# Reshaping a minibinder against a bacterial hydroxylase

The target was 3-demethoxyubiquinol 3-hydroxylase from Cupriavidus necator, an enzyme of ubiquinone biosynthesis.

Target sequence: MDTLIKEFDVALRAIAGATRTARANPADRLAPDTEQMSADERRHVAGLMRINHVGEVCAQALYQAQKLTARDGAVRAQMDAAAREEEDHLAWCAERLRELGSRPSLLNPLWYAGAFAIGWMAGRAGDRVSLGFVAETERQVEHHLGGHLDRLPEADGRSRAILEQMRDDEIRHGNAARDAGGIPLPAPVRALMRGASRVMTTAAYRI

Starting binder, 64 residues: DDDDEEEVVELIAELIKKGAKGDVRALRAAPVGIYRLGEAEDDDDDSDESKKLIIRFLKRALSQ

Backbone model:
């Protein structure tokens, strides 16, 4: 009973963009920078930050579903710890979106529900498959973050600070999943994940 | 080519929309399009031609 209430609460916070943080926003140490960017630059950065926010919504959903289906207590604890870090990422991205005059994706309920279903199925297949999904997801997120860092306007130190911290966290999560026994996923599964990721990122850039 | 990729994504979205309205052929075609997009992204040399083929597939599925 308590578990279902907690999962529903996590889902609602992630979808609505009203997440709690354990760590300070990395951007807080930097001066406001919005007036130094053109309207076009602000819209571009908002698109990138929305993509990153959607990625964290999906990651949260995957971790919650895999936590519920994990068989090994150590794996469950690892998923829970990663999910708590993802709440920080959600909050930082949502705050940056507000600073840029934008908003989280309107499709977040869809993103969360879909990722949760996938995570639940992966977890039912076993802890090694579940950890493999985590490792592959984190690798793809890491790749996208690198590309986004390259495309940020020079004036945008605040978004850069957020994405750099997120990338470091995602590298740790992926390494931890592989170290815990995550298996490489079959090539067709990875292709489907790449295609889904491209659909998601293209849609989220705008919506 | 970013334009082709964007077109693939838009066509997939239309298939999903049709599938949500009960079009079973669209519902079955959308995952195939997603999978092929993922394959095309992995093939650097032929990715532009692969995306054009995906566009043809998706348009055919939509036009039924």
């Amino acid at each position: 009973m308590d578990t279902l209430i907690k999962e529903f609460d996590v889902a609602l916070r992630a979808i609505a963009g009203a997440t709690r943080t354990a760590r300070a926003n990395p951007a807080d140490r930097l001066a406001p920078d919005t007036e130094q960017m053109s309207a076009d630059e602000r819209r571009h950065v908002a698109g990138l930050m929305r993509i990153n926010h959607v990625g964290e919504v999906c990651a949260q959903a995957l971790y919650q579903a895999q936590k519920l289906t994990a068989r090994d207590g150590a794996v469950r604890a690892q998923m829970d710890a990663a999910a708590r870090e993802e709440e920080d990422h959600l909050a930082w991205c949502a705050e940056r979106l507000r600073e840029l005059g934008s908003r989280p994706s309107l499709l977040n309920p869809l993103w969360y529900a879909g990722a949760f279903a996938i995570g639940w199925m992966a977890g039912r297949a076993g802890d090694r498959v579940s950890l493999g999904f985590v490792a592959e997801t984190e690798r793809q997120v890491e790749h996208h973050l690198g590309g986004h860092l390259d495309r940020l306007p020079e004036a945008d130190g605040r978004s850069r600070a957020i994405l750099e911290q997120m990338r470091d966290d995602e590298i740790r999560h992926g390494n931890a999943a592989r170290d815990a026994g995550g298996i490489p996923l079959p090539a067709p599964v990875r292709a489907l994940m790449r295609g889904a990721s491209r659909v998601m990122t293209t849609a989220a850039y705008r919506i | 080519d970013d334009d082709d990729e964007e077109e693939v994504v838009e066509l997939i979205a239309e298939l999903i929309k049709k599938g949500a309205k009960g079009d079973v052929r669209a519902l079955r075609a959308a995952p195939v399009g997603i999978y092929r997009l993922g394959e095309a992204e992995d093939d650097d040399d032929d990715s532009d031609e692969s995306k054009k083929l995906i566009i043809r597939f998706l348009k055919r599925a939509l036009s039924q």

The site lay along a helical stretch where the target's nonpolar L192, G195, A196 and V199 ran beside R194 and R198. Throughout, numbers above 100 belong to the target and lower numbers to the binder.

From the binder's first helix, V9 and I12 rested against V199, while E5 paired with R198. From its second, I34, Y35 and L37 covered nonpolar surface, and G38, E41 and D42 met the arginines.

All structures and outcomes here were computed, and no binding was measured. Each variant was built on the best design so far, called the template.

## Variant 1

The substitutions were L to G at position 27, E to L at position 41 and L to E at position 53; in the prediction, they fell far short of the template. E41, in helix 2, had formed a salt bridge with R198, but the variant could not be placed reliably. Neither original leucine had steadily touched the target, so their replacement may have disturbed the binder's own fold.

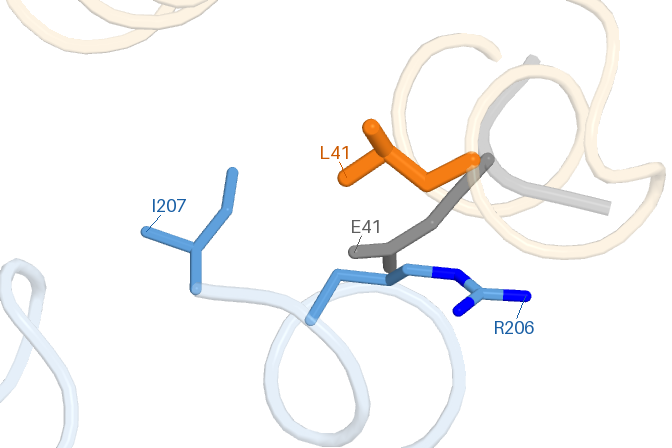
E to L at position 41, with the old binder laid onto the new pose: old side chain gray, new one orange, and target R206 and I207 blue. In every panel, a dashed line is a polar contact in that particular model; the description keeps to bonds found in a majority of the models.

## Variant 2

Relative to the template, D to E at position 2 with L to F at position 37 was predicted to bind better. In helix 2, L37 had lain against G195 and R198. F37 lay against R198 and V199 and added a backbone hydrogen bond to R198, although E41 lost its salt bridge. Position 2 made no steady contact, so the broader aromatic surface was the likelier contributor. Both substitutions entered the template.

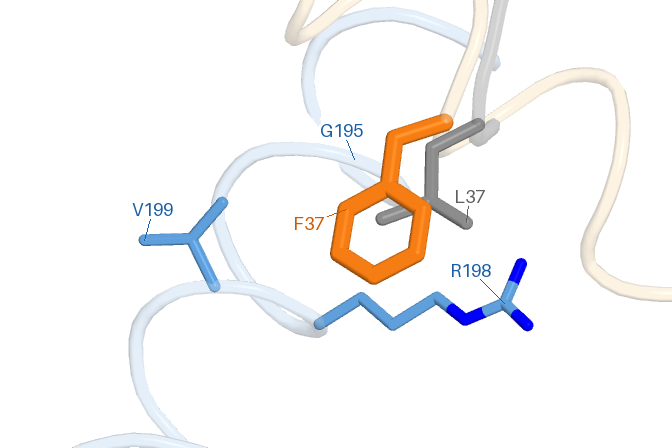
L to F at position 37, with target G195, R198 and V199.

## Variant 3

Following E to L at position 6, K to F at position 17 and E to L at position 41, predicted binding was reduced. In helix 1, E6 had formed a salt bridge with R206, which L6 only grazed, and F17 found no partner. L41 settled against R194 and R198, while F37 lost its hydrogen bond. These mixed changes singled out no cause, and the template stayed.

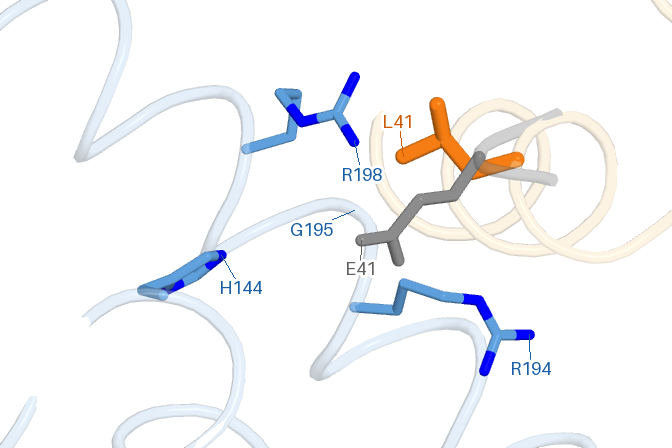
E to L at position 41, with target H144, R194, G195 and R198.

## Variant 4

The binder bearing D to E at position 3, G to A at position 19 and E to L at position 41 was modelled to engage the target about as tightly as the template. Positions 3 and 19, in helix 1, stayed off the interface. L41 again leaned on arginines that E41 had only brushed, perhaps offsetting the loss of F37's hydrogen bond. Nothing was carried forward.

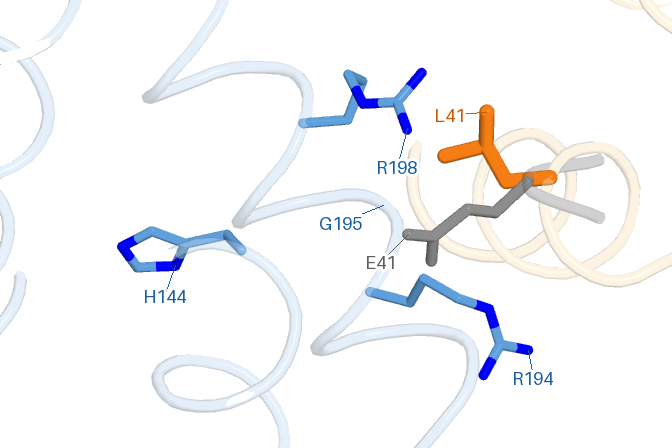
E to L at position 41, beside target H144, R194, G195 and R198.

## Variant 5

In this model, F to L at position 37 with L to A at position 53 appeared to leave the binder worse at binding. L37 returned to G195 and R198, giving up V199 and the hydrogen bond, while E41 regained its salt bridge. This fitted a preference for phenylalanine, though shortening position 53 in helix 3, off the interface, could also have mattered.

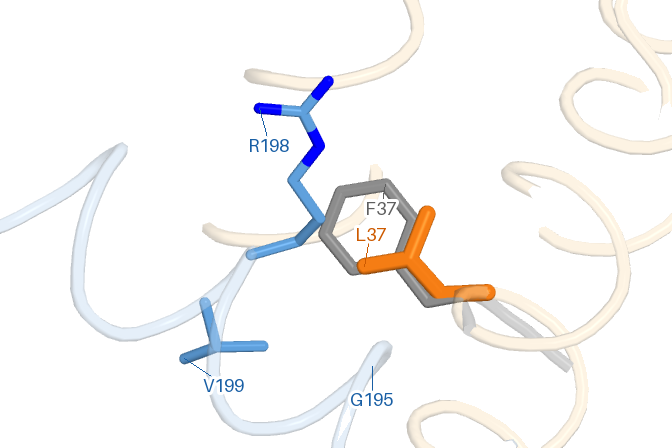
F to L at position 37, with target G195, R198 and V199.

## Variant 6

There was reason to expect that E to L at position 6, A to L at position 13 and K to F at position 17 made binding stronger. L6 kept contact with R206 without the salt bridge. L13 reached V199, which alanine had not, I12 joined it there, and F17 skimmed L107 and L110.

Two of these substitutions had appeared in variant 3, suggesting that L13's added nonpolar bulk mattered, although it was not tested alone. All three entered the template.

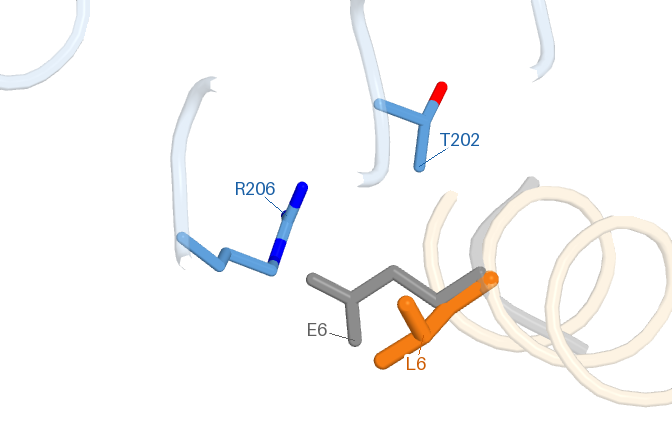
E to L at position 6, with target T202 and R206.

## Variant 7

The set comprised E to D at position 10, L to G at position 27 and E to L at position 41; its computed standing roughly matched the template's. Positions 10 and 27 had no steady target partners. L41 gained the arginines and I16 reached L110, but F37's hydrogen bond and a salt bridge from E2 to R206 disappeared. The trade seemed even, and the template stayed.

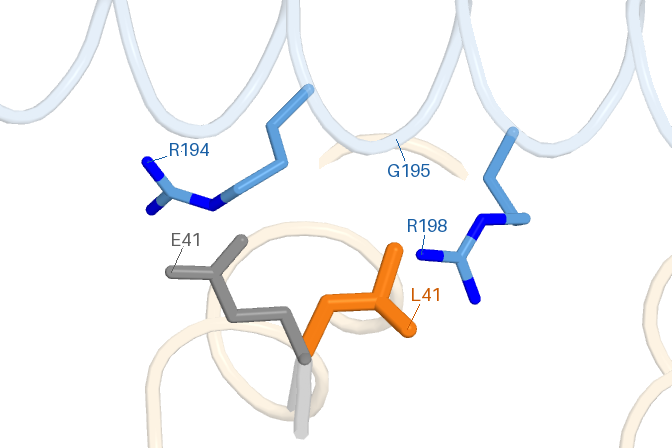
E to L at position 41, with target R194, G195 and R198.

## Variant 8

Compared with the template, L to H at position 6 with E to R at position 41 was predicted to bind worse. Position 6 shifted from R206 to T202, and E2 lost its bridge to R206. R41 brought a positive charge close to R194. Repulsion there may have helped outweigh a new salt bridge from D42 to R198.

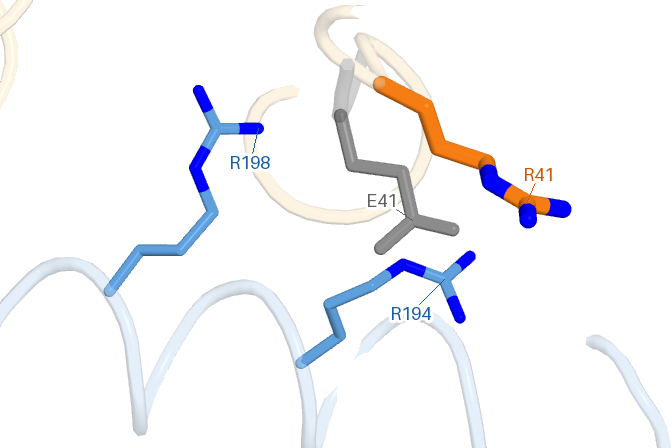
E to R at position 41, with target R194 and R198.

## Variant 9

After E to D at position 10, R to E at position 28 and S to A at position 63, computed binding was reduced. These positions, one in each helix, made no steady target contact before or after. Elsewhere, E2 lost its bridge to R206 and D46 gained one to R198. The contacts did not explain the decline.

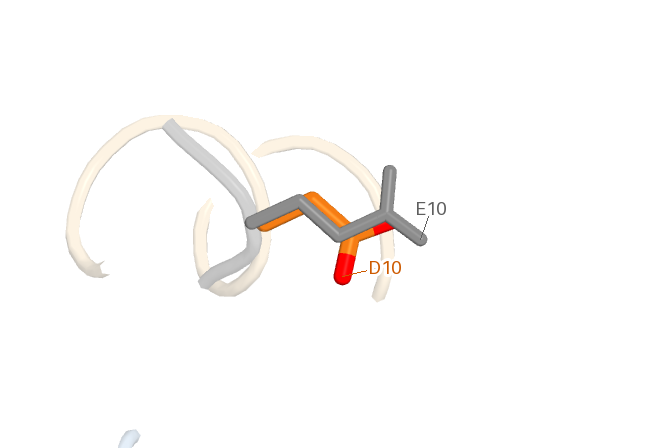
E to D at position 10, with no target residue near enough to draw.

## Variant 10

With D to L at position 4 and E to L at position 41, the binder was expected to hold the target about as tightly as the template did. Position 4, in helix 1, remained out of contact. L41 rested on both arginines and helix 1 gained contacts with L107, L110 and W111, while F37 lost its hydrogen bond. The extra packing brought no net advantage, and neither substitution was kept.

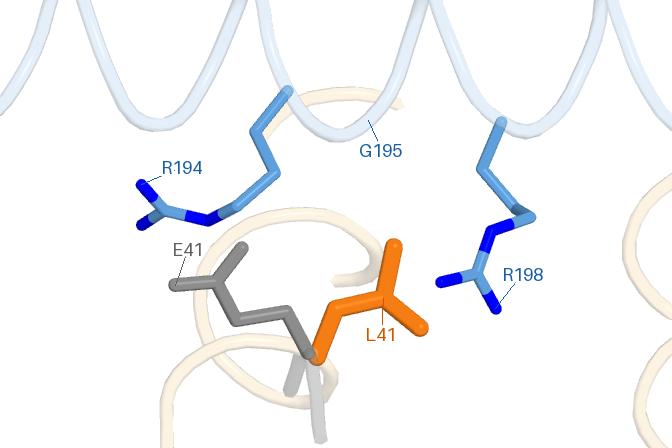
E to L at position 41, beside target R194, G195 and R198.

## Variant 11

In the model, V to Q at position 9, P to L at position 31 and I to W at position 34 left the binder far worse at binding. V9 had covered V199 and T202, I34 had fitted against L192, G195 and A196, and P31 had grazed L192. No dependable arrangement emerged afterward. Polar glutamine and bulky tryptophan plausibly suited this close, largely nonpolar fit poorly.

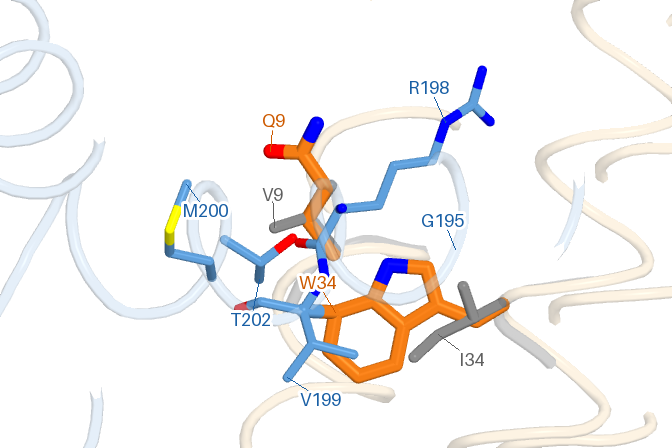
I to W at position 34 and V to Q at position 9, with the old binder laid onto the new pose beside target G195, R198, V199, M200 and T202.

## Variant 12

There were grounds to expect that K to R at position 18, P to I at position 31 and E to L at position 41 made binding slightly stronger. Position 18 stayed off the target, and I31 merely brushed L192, as proline had. L41 lay against R194 and R198, whose long side chains offer nonpolar surface as well as charge. I16 reached L110, while F37 lost its hydrogen bond.

L41 had brought no gain in earlier combinations, so replacing a proline in helix 2 may have contributed. All three substitutions entered the template.

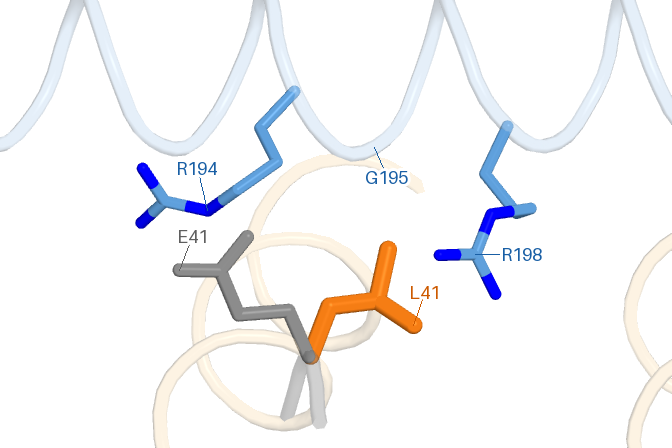
E to L at position 41, alongside target R194, G195 and R198.

## Variant 13

The substitutions were I to S at position 31, G to T at position 38 and E to V at position 39; together they were predicted to greatly underperform the template. In helix 2, I31 and E39 had only skirted the target, whereas G38 had made a backbone hydrogen bond to R194. The variant had no reliable placement, possibly because threonine obstructed the close approach that glycine allowed.

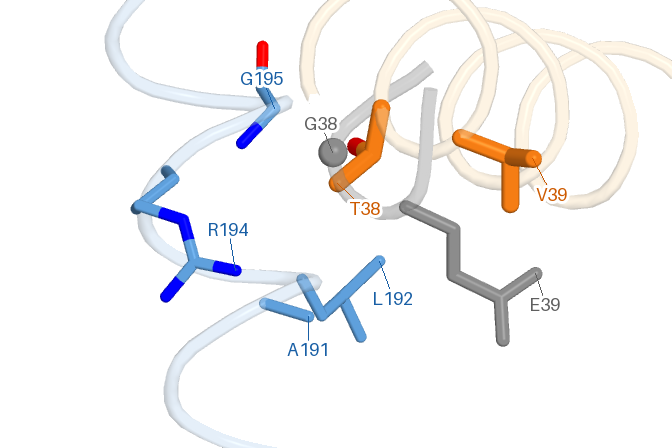
G to T at position 38 and E to V at position 39, with target A191, L192, R194 and G195.

## Variant 14

Relative to the template, the variant with I to L at position 34, F to L at position 37 and D to Y at position 42 was predicted to bind far worse. L34 exchanged G195 for V199, and L37 did the reverse. Y42 still touched R194 but could not keep aspartate's salt bridge, and G38 and L41 also lost hold of that arginine. Helix 2 seemed to have slipped from its seat.

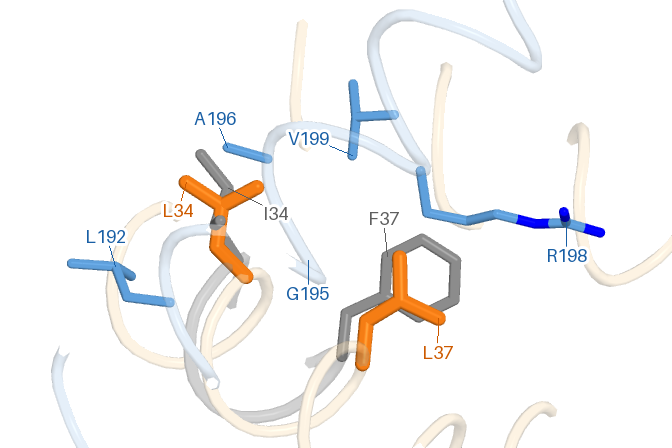
I to L at position 34 and F to L at position 37, with target L192, G195, A196, R198 and V199.

## Variant 15

Following I to L at position 16, G to Y at position 38 and E to I at position 39, predicted binding was sharply reduced. I16 had rested on L110 and G38 had bonded to R194, but the new complex was too uncertain to interpret. As in variant 13, a side chain at position 38 may have had no room.

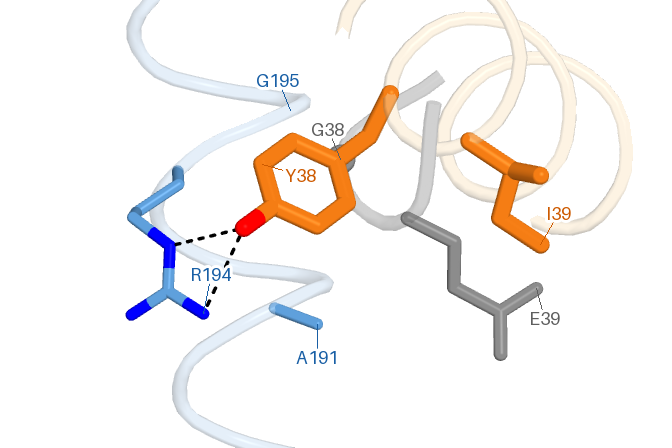
G to Y at position 38 and E to I at position 39, with target A191, R194 and G195.

## Variant 16

The binder carrying L to E at position 6, V to T at position 8 and R to E at position 36 was modelled to bind about as tightly as the template. E6 only grazed R206, where leucine had rested, but E10 formed a salt bridge there, perhaps compensating. Positions 8 and 36 stayed off the interface. The template was retained.

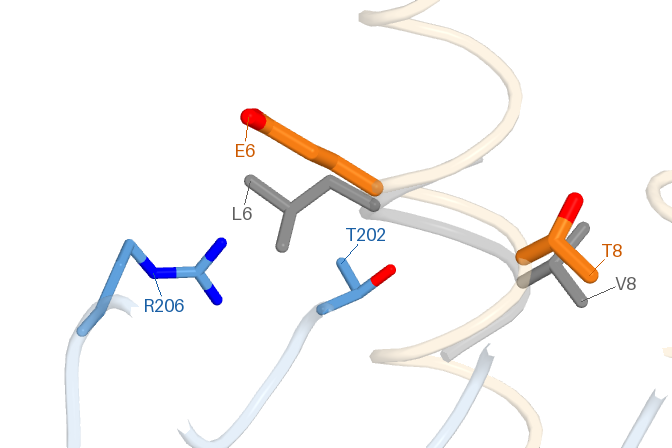
L to E at position 6 and V to T at position 8, with target T202 and R206.

## Variant 17

In this model, L to Y at position 6, Y to F at position 35 and F to Q at position 37 appeared to leave the binder far worse at binding. L6 had contacted R206, Y35 had covered P188 and A191, and F37 had spanned R198 and V199. No trustworthy complex remained. Losing the ring at position 37 was a plausible cause, consistent with variants 5 and 14, but it was not isolated.

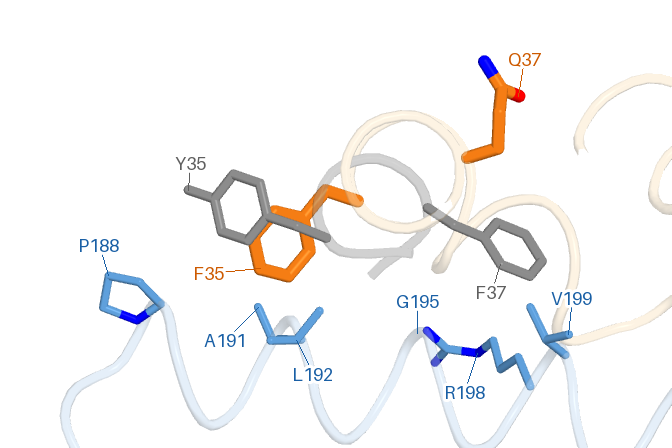
Y to F at position 35 and F to Q at position 37, with target P188, A191, L192, G195, R198 and V199.

## What the target wanted

The best design was variant 12, which also carried the substitutions of variants 2 and 6 and was predicted to bind far better than the start.

Final sequence: DEDDELEVVELILELIFRGAKGDVRALRAAIVGIYRFGEALDDDDDSDESKKLIIRFLKRALSQ

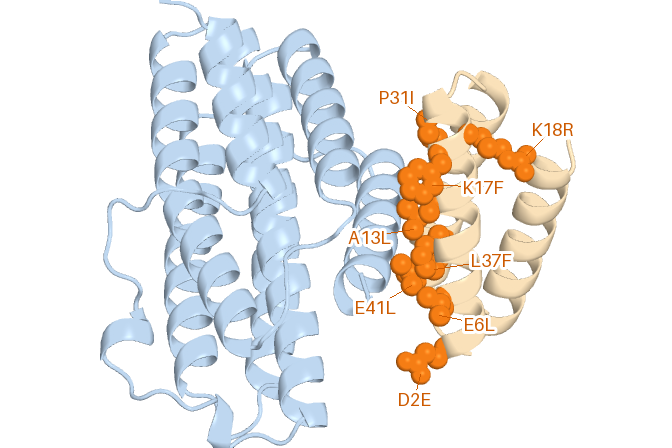
The final complex, with the target pale blue, the binder pale orange and side chains that differ from the start as orange spheres.

The predictions favored a nonpolar face built from two helices. On the first, V9, I12 and L13 gathered around the target's V199, while I16 and F17 reached L110. On the second, the preferred residues were isoleucine at 34 over L192, G195 and A196, an aromatic ring at 37 against R198 and V199, and glycine at 38 beside R194, with Y35 covering P188 and A191. Acidic E5 and D42 paired with R198 and R194. Positions 6 and 41 accepted leucine or glutamate, depending on the accompanying substitutions.

The predictions disfavored variants that put a side chain at 38, a polar residue at 9 or a positive charge at 41, and those that replaced I34, F37, D42 or the noncontacting L53. Because substitutions always came in groups, each of these preferences remained an inference.